Engineer: A proline at the start of a helix sits in the site on our target, the eukaryotic Sm protein F.

The target: MAQLPLNPKPFLNGLTGKPVMIKLKWGMEYKGYLVSVDGYMNMQLANSEEFIDGTFTGNLGEILIRCNNVLYIRGVEDEDDGEDASMNT

The starting minibinder: PRIDMFVVPNDDFYLLLVFVYPKPGRPPIVKFYDFPKKDFDSSLSDEEVSEKIKREILKELLN

Predicted structure:
């Protein structure tokens, strides 16, 4: 391994092409498919949806999330199916 | 739980990624921390800064 600081992308392969939830430092959450990650860890989502305080606020489609705004990213498999999480009737 | 750390230099900051694997086979939770380059001595190499960042965060995790 020549230069480790430049390439954590292979370690993200478990999330690429899958639905993810990205929490921003500013309180917004974005749910969408992780399409790509560049060498600086900026992330592109497809079919993205914005949530603020758990409330859906918009469908943003394709978005680029700058890495400096991210608090965390996690996979959204069964737990964010939408059956019980953020939807109140 | 397994934890891996990586530091990714950006233009104006260093990004620390902390991969947390709660279980094998599940996707990781990846936490992002940014450290503005202006907070570091400009004579330090990216490798030197990366080691300082990892050392500080490792100390926090071990406490």
């Amino acid at each position: 391994m020549a230069q480790l600081p430049l390439n954590p992308k292979p370690f993200l392969n478990g999330l690429t092409g899958k639905p993810v939830m990205i929490k921003l430092k500013w309180g917004m959450e974005y749910k969408g498919y992780l399409v790509s990650v560049d060498g600086y860890m900026n992330m592109q989502l497809a079919n993205s949806e914005e949530f603020i305080d758990g409330t859906f606020t918009g469908n943003l489609g394709e978005i680029l999330i700058r890495c400096n705004n991210v608090l965390y990213i996690r996979g959204v498999e069964d737990e964010d199916d939408g059956e019980d999480a953020s939807m109140n009737t | 739980p397994r934890i891996d750390m990586f530091v990714v230099p950006n233009d104006d900051f260093y990004l620390l990624l902390v991969f947390v694997y709660p279980k094998p086979g599940r996707p990781p939770i990846v936490k992002f921390y940014d450290f503005p380059k202006k907070d570091f001595d400009s004579s330090l190499s990216d490798e030197e800064v990366s080691e300082k960042i990892k050392r500080e965060i490792l100390k926090e995790l071990l406490n």

Analyst: Every structure and outcome here is computed rather than measured, and each effect reflects how a predicted interface is rated. Edited residues are the binder's, and the residues they touch are the target's.

Engineer: Asn10 hydrogen-bonds to Tyr40's backbone, and Leu17 touches Pro8 and Met41. Does methionine in place of both make the binder stick better?

Analyst: No, predicted binding stays roughly where it was. Met10 trades the hydrogen bond for contact with Met41, while Met17 meets Pro8 and Leu12.

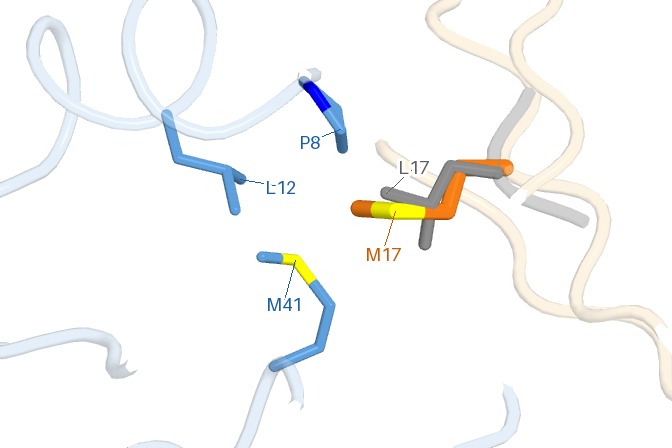
Methionine (orange) in place of Leu17 (gray), near target Pro8, Leu12 and Met41 (blue). The close-ups each come from a single predicted structure, whose polar contacts are dashed; the text follows the consensus of the predictions, so the two can differ.

Engineer: Lys31 grazes Leu71 and Tyr72. Is leucine in its place, with glutamine in place of Asn10, an improvement?

Analyst: No, it's predicted to be on par. Leu31 rests against Tyr72, perhaps offsetting the hydrogen bond lost at position 10.

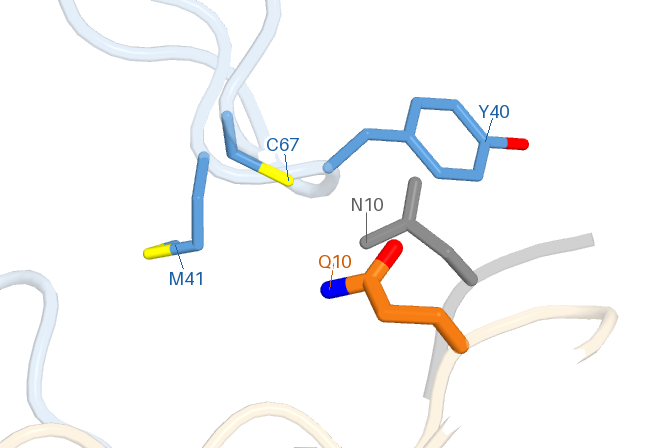
Glutamine in place of Asn10, near target Tyr40 and Met41.

Engineer: Phe32 contacts Met41, Met43, Cys67, Val70 and Ile73. What does leucine in its place do, with histidine in place of Leu17?

Analyst: The pair greatly impairs predicted binding. No reliable pose emerges, but shrinking one hydrophobic side chain and making another polar plausibly undermines the interface core.

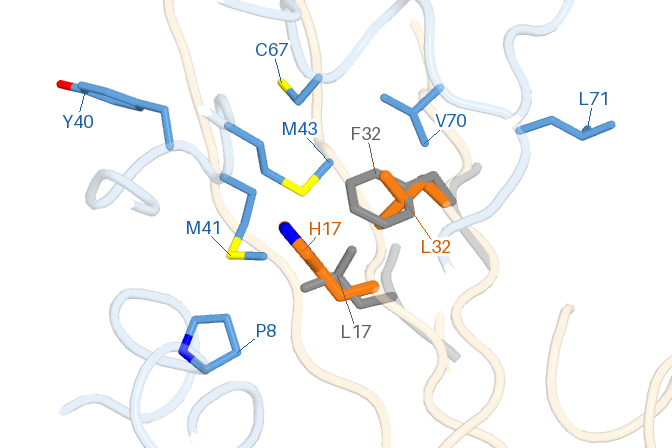
Leucine in place of Phe32 and histidine in place of Leu17, overlaid on the earlier pose near target Met41.

Engineer: Tyr21 brushes Phe11, and Val30 pairs with Ile73's backbone. Do phenylalanine in place of Tyr21 and isoleucine in place of Val30 help?

Analyst: No, modelled binding hardly moves. Ile30 keeps the pairing and adds Leu12, while Phe21 finds no lasting contact.

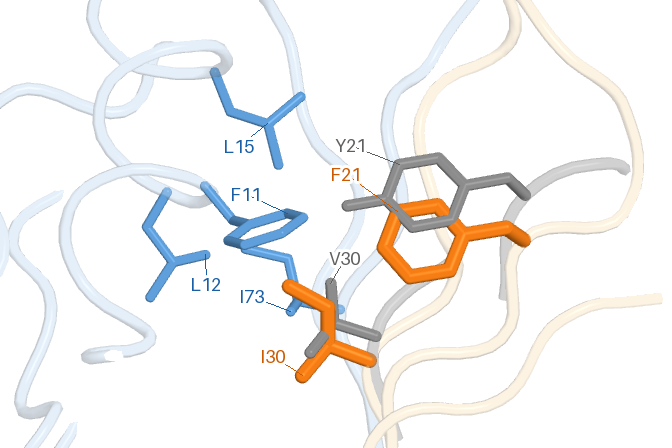
Isoleucine in place of Val30 and phenylalanine in place of Tyr21, near target Phe11 and Ile73.

Engineer: Asp4 has no stable partner, and Phe19 touches Phe11 and Leu12. Is tyrosine in place of Asp4, with leucine in place of Phe19, an improvement?

Analyst: Yes, a predicted improvement, and the new running best. Tyr4 reaches Leu6, Leu19 meets Pro8 and Phe11, and binder Tyr21 hydrogen-bonds to Pro5's backbone. Together the edits may seat the target's N-terminal segment better.

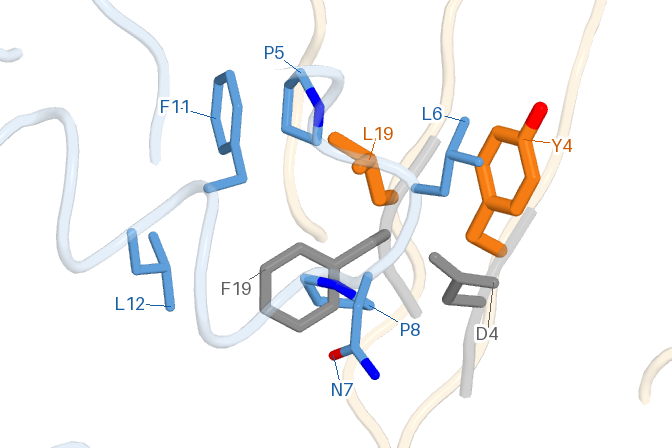
Leucine in place of Phe19 and tyrosine in place of Asp4, near target Leu6 and Pro8.

Engineer: Asn10 now leans on Tyr40, and Leu17 on Pro8 and Met41. Explain what glutamine in place of Asn10 and isoleucine in place of Leu17 do.

Analyst: They impair predicted binding. Ile17 keeps those partners, but Gln10 moves to Cys67 and the pose shifts. Parting Tyr4 from target Leu6 may contribute.

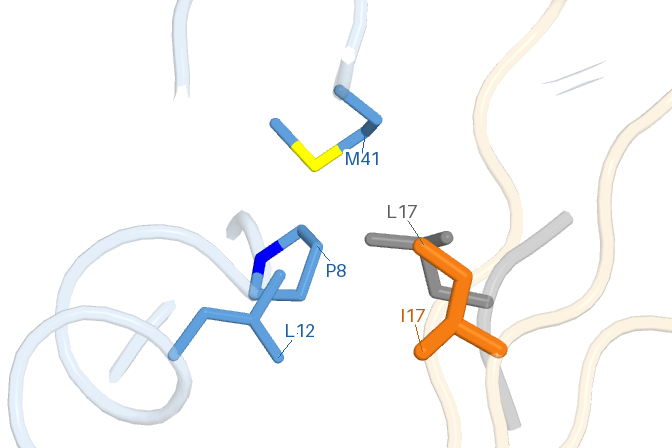
Isoleucine in place of Leu17, near target Pro8 and Met41.

Engineer: Phe13 touches Cys67 and Asn68, and Leu19 touches Pro8 and Phe11. Do leucine in place of Phe13 and tyrosine in place of Leu19 tighten binding?

Analyst: No, predicted binding is far worse. Leu13 only skims Asn68, Tyr19 loses Pro8, and the binder shifts, possibly because the ring crowds the helix.

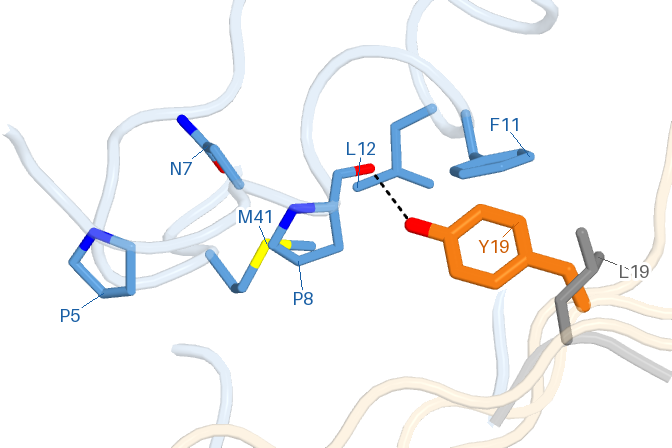
Tyrosine in place of Leu19, near target Pro8 and Phe11.

Engineer: Phe6 lies along Asn7, Pro8 and Lys9, and binder Leu15 against Met41 and Cys67. Is asparagine in place of both an improvement?

Analyst: No, it's a predicted step backward. Asn6 hydrogen-bonds to Lys9's backbone, but Asn15 scarcely reaches the target, probably leaving a hydrophobic patch poorly covered.

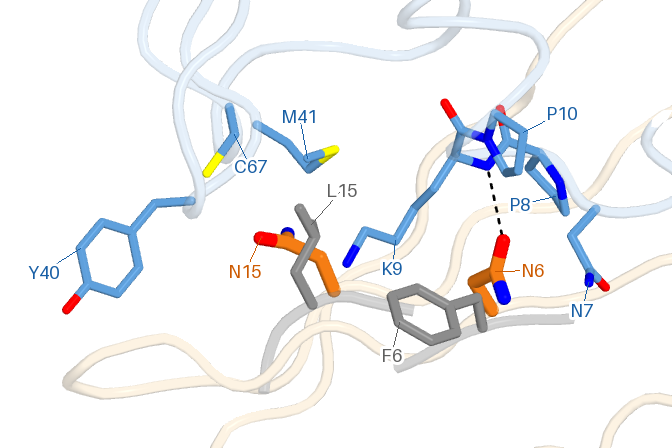
Asparagine in place of Phe6 and Leu15, near target Lys9 and Met41.

Engineer: Val8 touches Tyr40, and Phe13 covers Cys67 and Asn68. What do isoleucine in place of Val8 and proline in place of Phe13 do?

Analyst: They severely impair modelled binding. Ile8 merely grazes Tyr40, and Pro13 holds no contact. Lacking a backbone NH, proline may also disturb its strand.

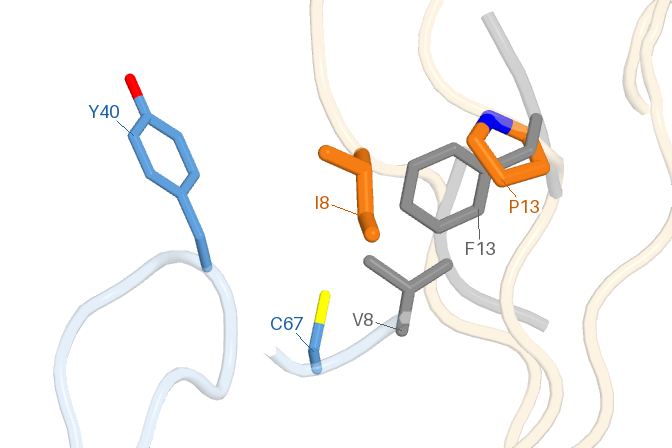
Isoleucine in place of Val8 and proline in place of Phe13, near target Tyr40 and Cys67, with the old binder overlaid on the new pose.

Engineer: Tyr4 touches Leu6, and Val30 touches Phe11 and Leu12. Do phenylalanine in place of Tyr4 and alanine in place of Val30 strengthen binding?

Analyst: No, they make predicted binding worse. Phe4 loses Leu6, and Ala30 loses Leu12 while keeping its backbone bond, suggesting that side-chain packing matters too.

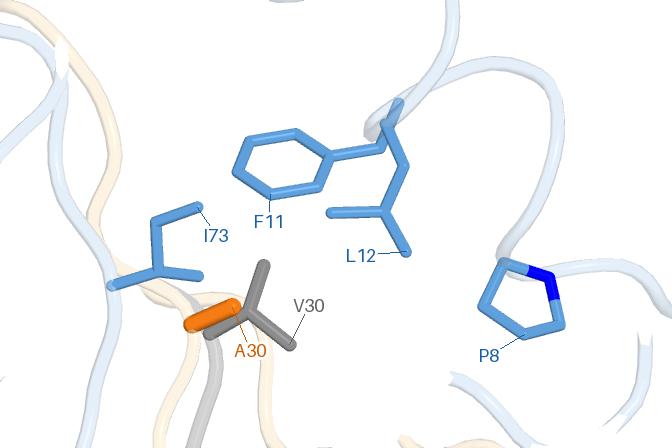
Alanine in place of Val30, near target Phe11 and Leu12.

Engineer: Asn10 rests on Tyr40, and Val18 brushes Pro8. Does glutamine in place of Asn10, with alanine in place of Val18, beat the running best?

Analyst: Yes, it's a predicted improvement, and both edits carry forward. Gln10 hydrogen-bonds to Tyr40's backbone, while Ala18 has no regular partner. That bond may help, but earlier glutamine mutants lack it, so context seems important.

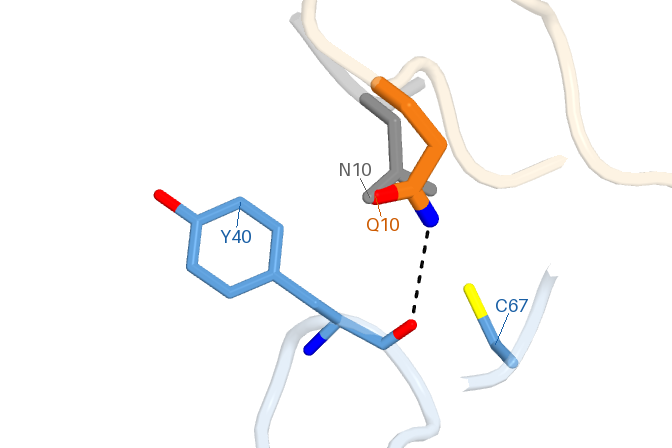
Glutamine in place of Asn10, near target Tyr40 and Cys67.

Engineer: Tyr4 sits against Leu6, and Lys31 skims Leu71 and Tyr72. Explain what tryptophan in place of Tyr4 and phenylalanine in place of Lys31 do.

Analyst: They sharply impair predicted binding. Trp4 keeps Leu6 and Phe31 meets Tyr72, but binder Leu19 loses Pro8 and Tyr21 its hydrogen bond. The added bulk may prevent close seating.

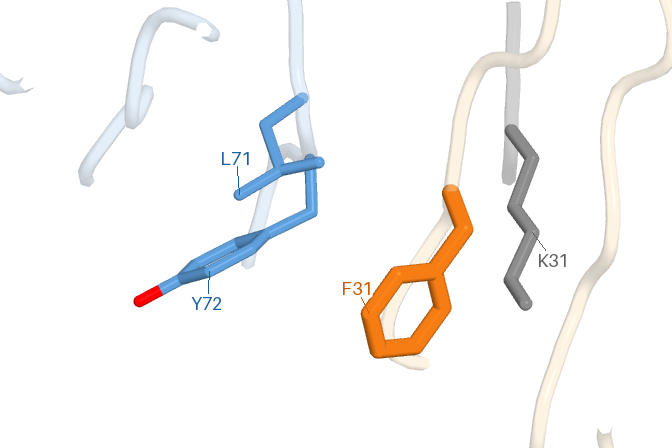
Phenylalanine in place of Lys31, near target Leu71 and Tyr72.

Engineer: Phe6 touches Pro8 and Lys9, and Ile29 touches Tyr72. Do serine in place of Phe6 and valine in place of Ile29 make it stick better?

Analyst: Yes, predicted binding improves, making this mutant the running best. Ser6 keeps Pro8, Val29 spans Tyr72 and Arg74, and binder Val8 gains Lys9. Smaller side chains may fit more easily, though neither edit is isolated.

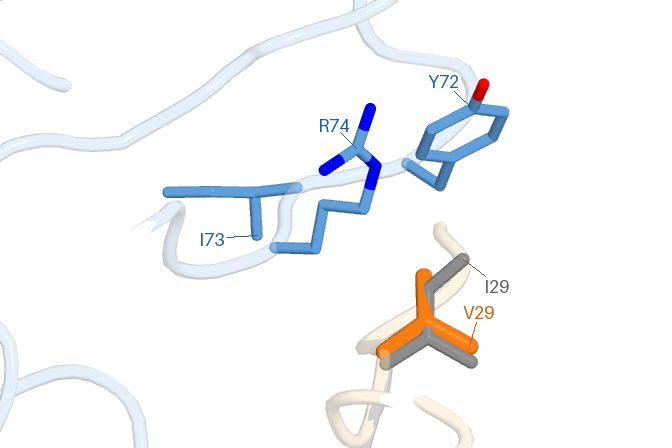
Valine in place of Ile29, near target Tyr72 and Arg74.

Engineer: Leu17 contacts Pro8 and Met41, and Pro27 contacts Asp78. Is isoleucine in place of Leu17, with leucine in place of Pro27, an improvement?

Analyst: No, it's computed to be on par. Ile17 retains both partners and Leu27 switches to Glu77, apparently an even exchange.

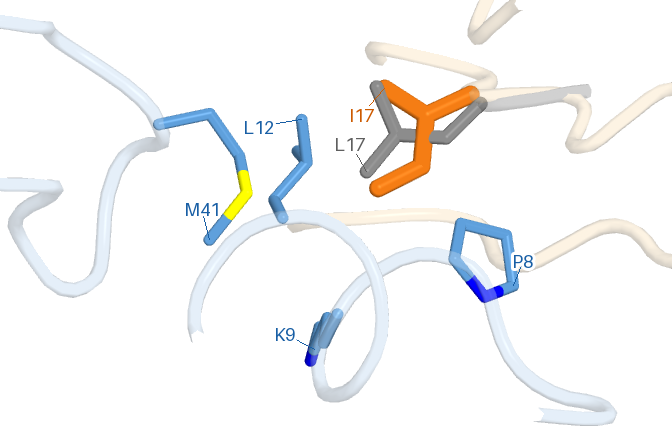
Isoleucine in place of Leu17, near target Pro8 and Met41.

Engineer: Leu17 and Leu19 share Pro8. What do methionine in place of Leu17 and phenylalanine in place of Leu19 do?

Analyst: They greatly impair predicted binding. The pose shifts as Phe19 trades Pro8 for Leu12. Met17 keeps its partners and appears in an earlier neutral mutant, so the ring is the likelier cause.

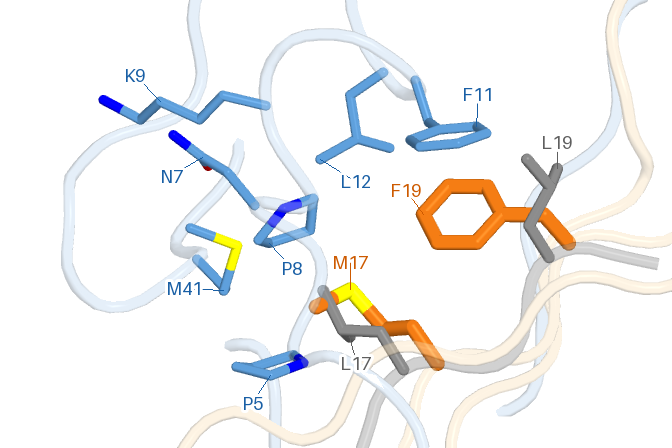
Phenylalanine in place of Leu19 and methionine in place of Leu17, near target Pro8 and Phe11.

Engineer: Tyr4 still touches Leu6. Does methionine in its place, again with phenylalanine in place of Leu19, help binding?

Analyst: No, predicted binding is much worse. Met4 moves to Phe11, and although Phe19 keeps Pro8, the binder shifts again, reinforcing suspicion of the ring.

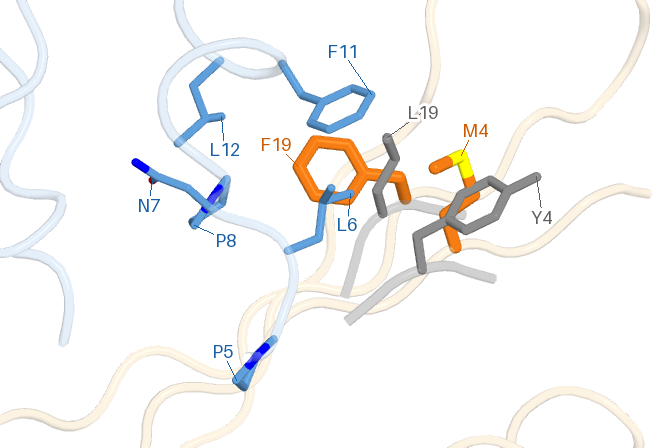
Phenylalanine in place of Leu19 and methionine in place of Tyr4, near target Leu6 and Phe11.

Engineer: Lys38 has no consistent target contact. Is serine in its place, with isoleucine in place of Leu17, an improvement?

Analyst: No, the prediction is about level. Ile17 preserves the packing against Pro8 and Met41, and Ser38 stays unengaged.

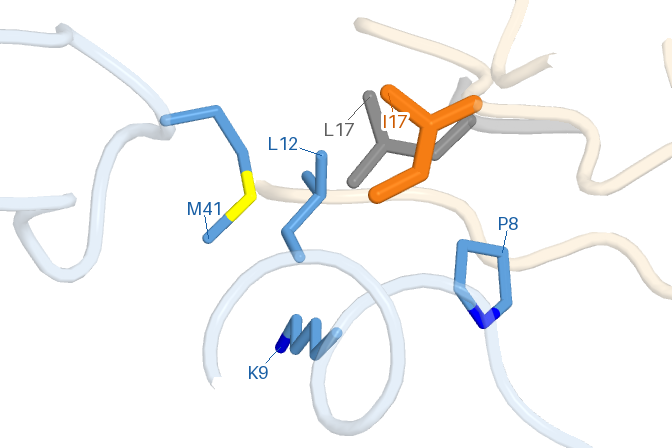
Isoleucine in place of Leu17, near target Pro8 and Met41.

Engineer: Pro27 touches Asp78, while Ile53, in the binder's helix, lacks a target partner. Explain what leucine in place of both does.

Analyst: It leaves predicted binding essentially unchanged. Leu27 meets Glu77 again, suggesting a tolerant edge of the interface.

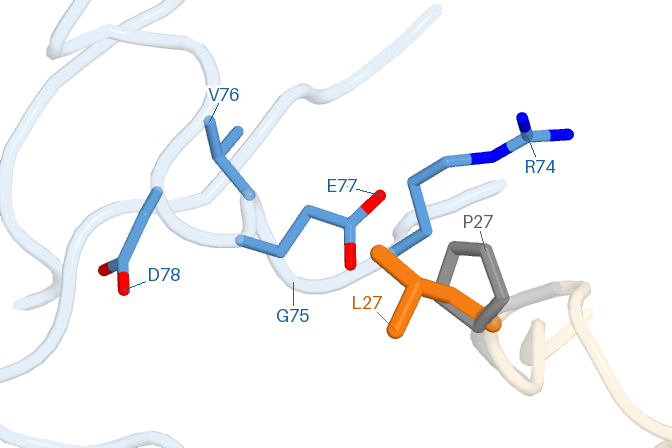
Leucine in place of Pro27, near target Glu77 and Asp78.

Engineer: Which design comes out best overall?

Analyst: The one carrying Tyr4, Ser6, Gln10, Ala18, Leu19 and Val29. Its interface is confidently modelled, and its predicted binding is far better than at the start.

Its sequence: PRIYMSVVPQDDFYLLLALVYPKPGRPPVVKFYDFPKKDFDSSLSDEEVSEKIKREILKELLN

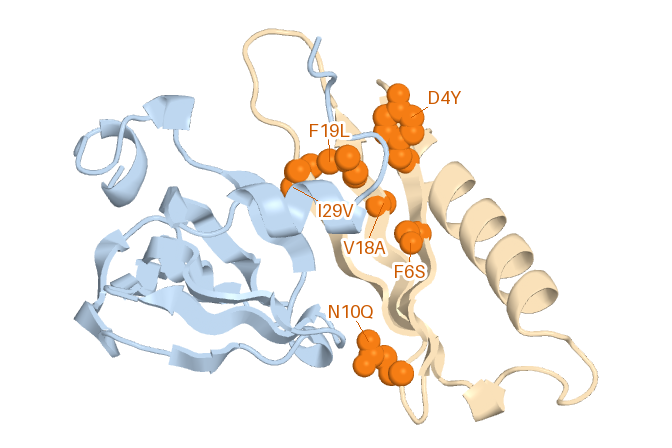
The final complex, with the target pale blue, the binder pale orange and changed side chains as orange spheres.

Engineer: What does this target want from a binder?

Analyst: The predictions favor a strand whose Val30 and Phe32 pair with the backbone of target Ile73 and Leu71, with binder Asp34 forming a salt bridge to Lys25. Hydrophobic side chains fill the middle: Phe32 against Met43, Cys67 and Val70, Phe13 and Leu15 over Cys67, and an aliphatic residue at 17 between Pro8 and Met41.

Near the target's N-terminus, they favor binder Tyr4 against Leu6, Leu19 against Pro8 and Phe11, and Tyr21 bonded to Pro5's backbone. Smaller residues suit positions 6 and 29 together, and Gln10 can reach Tyr40's backbone.

They disfavor rings at 19, polar residues at 15 or 17, shrinking 13, 30 or 32, and added bulk at 4 and 31 together. Because the edits come in pairs, each single-position preference remains an inference.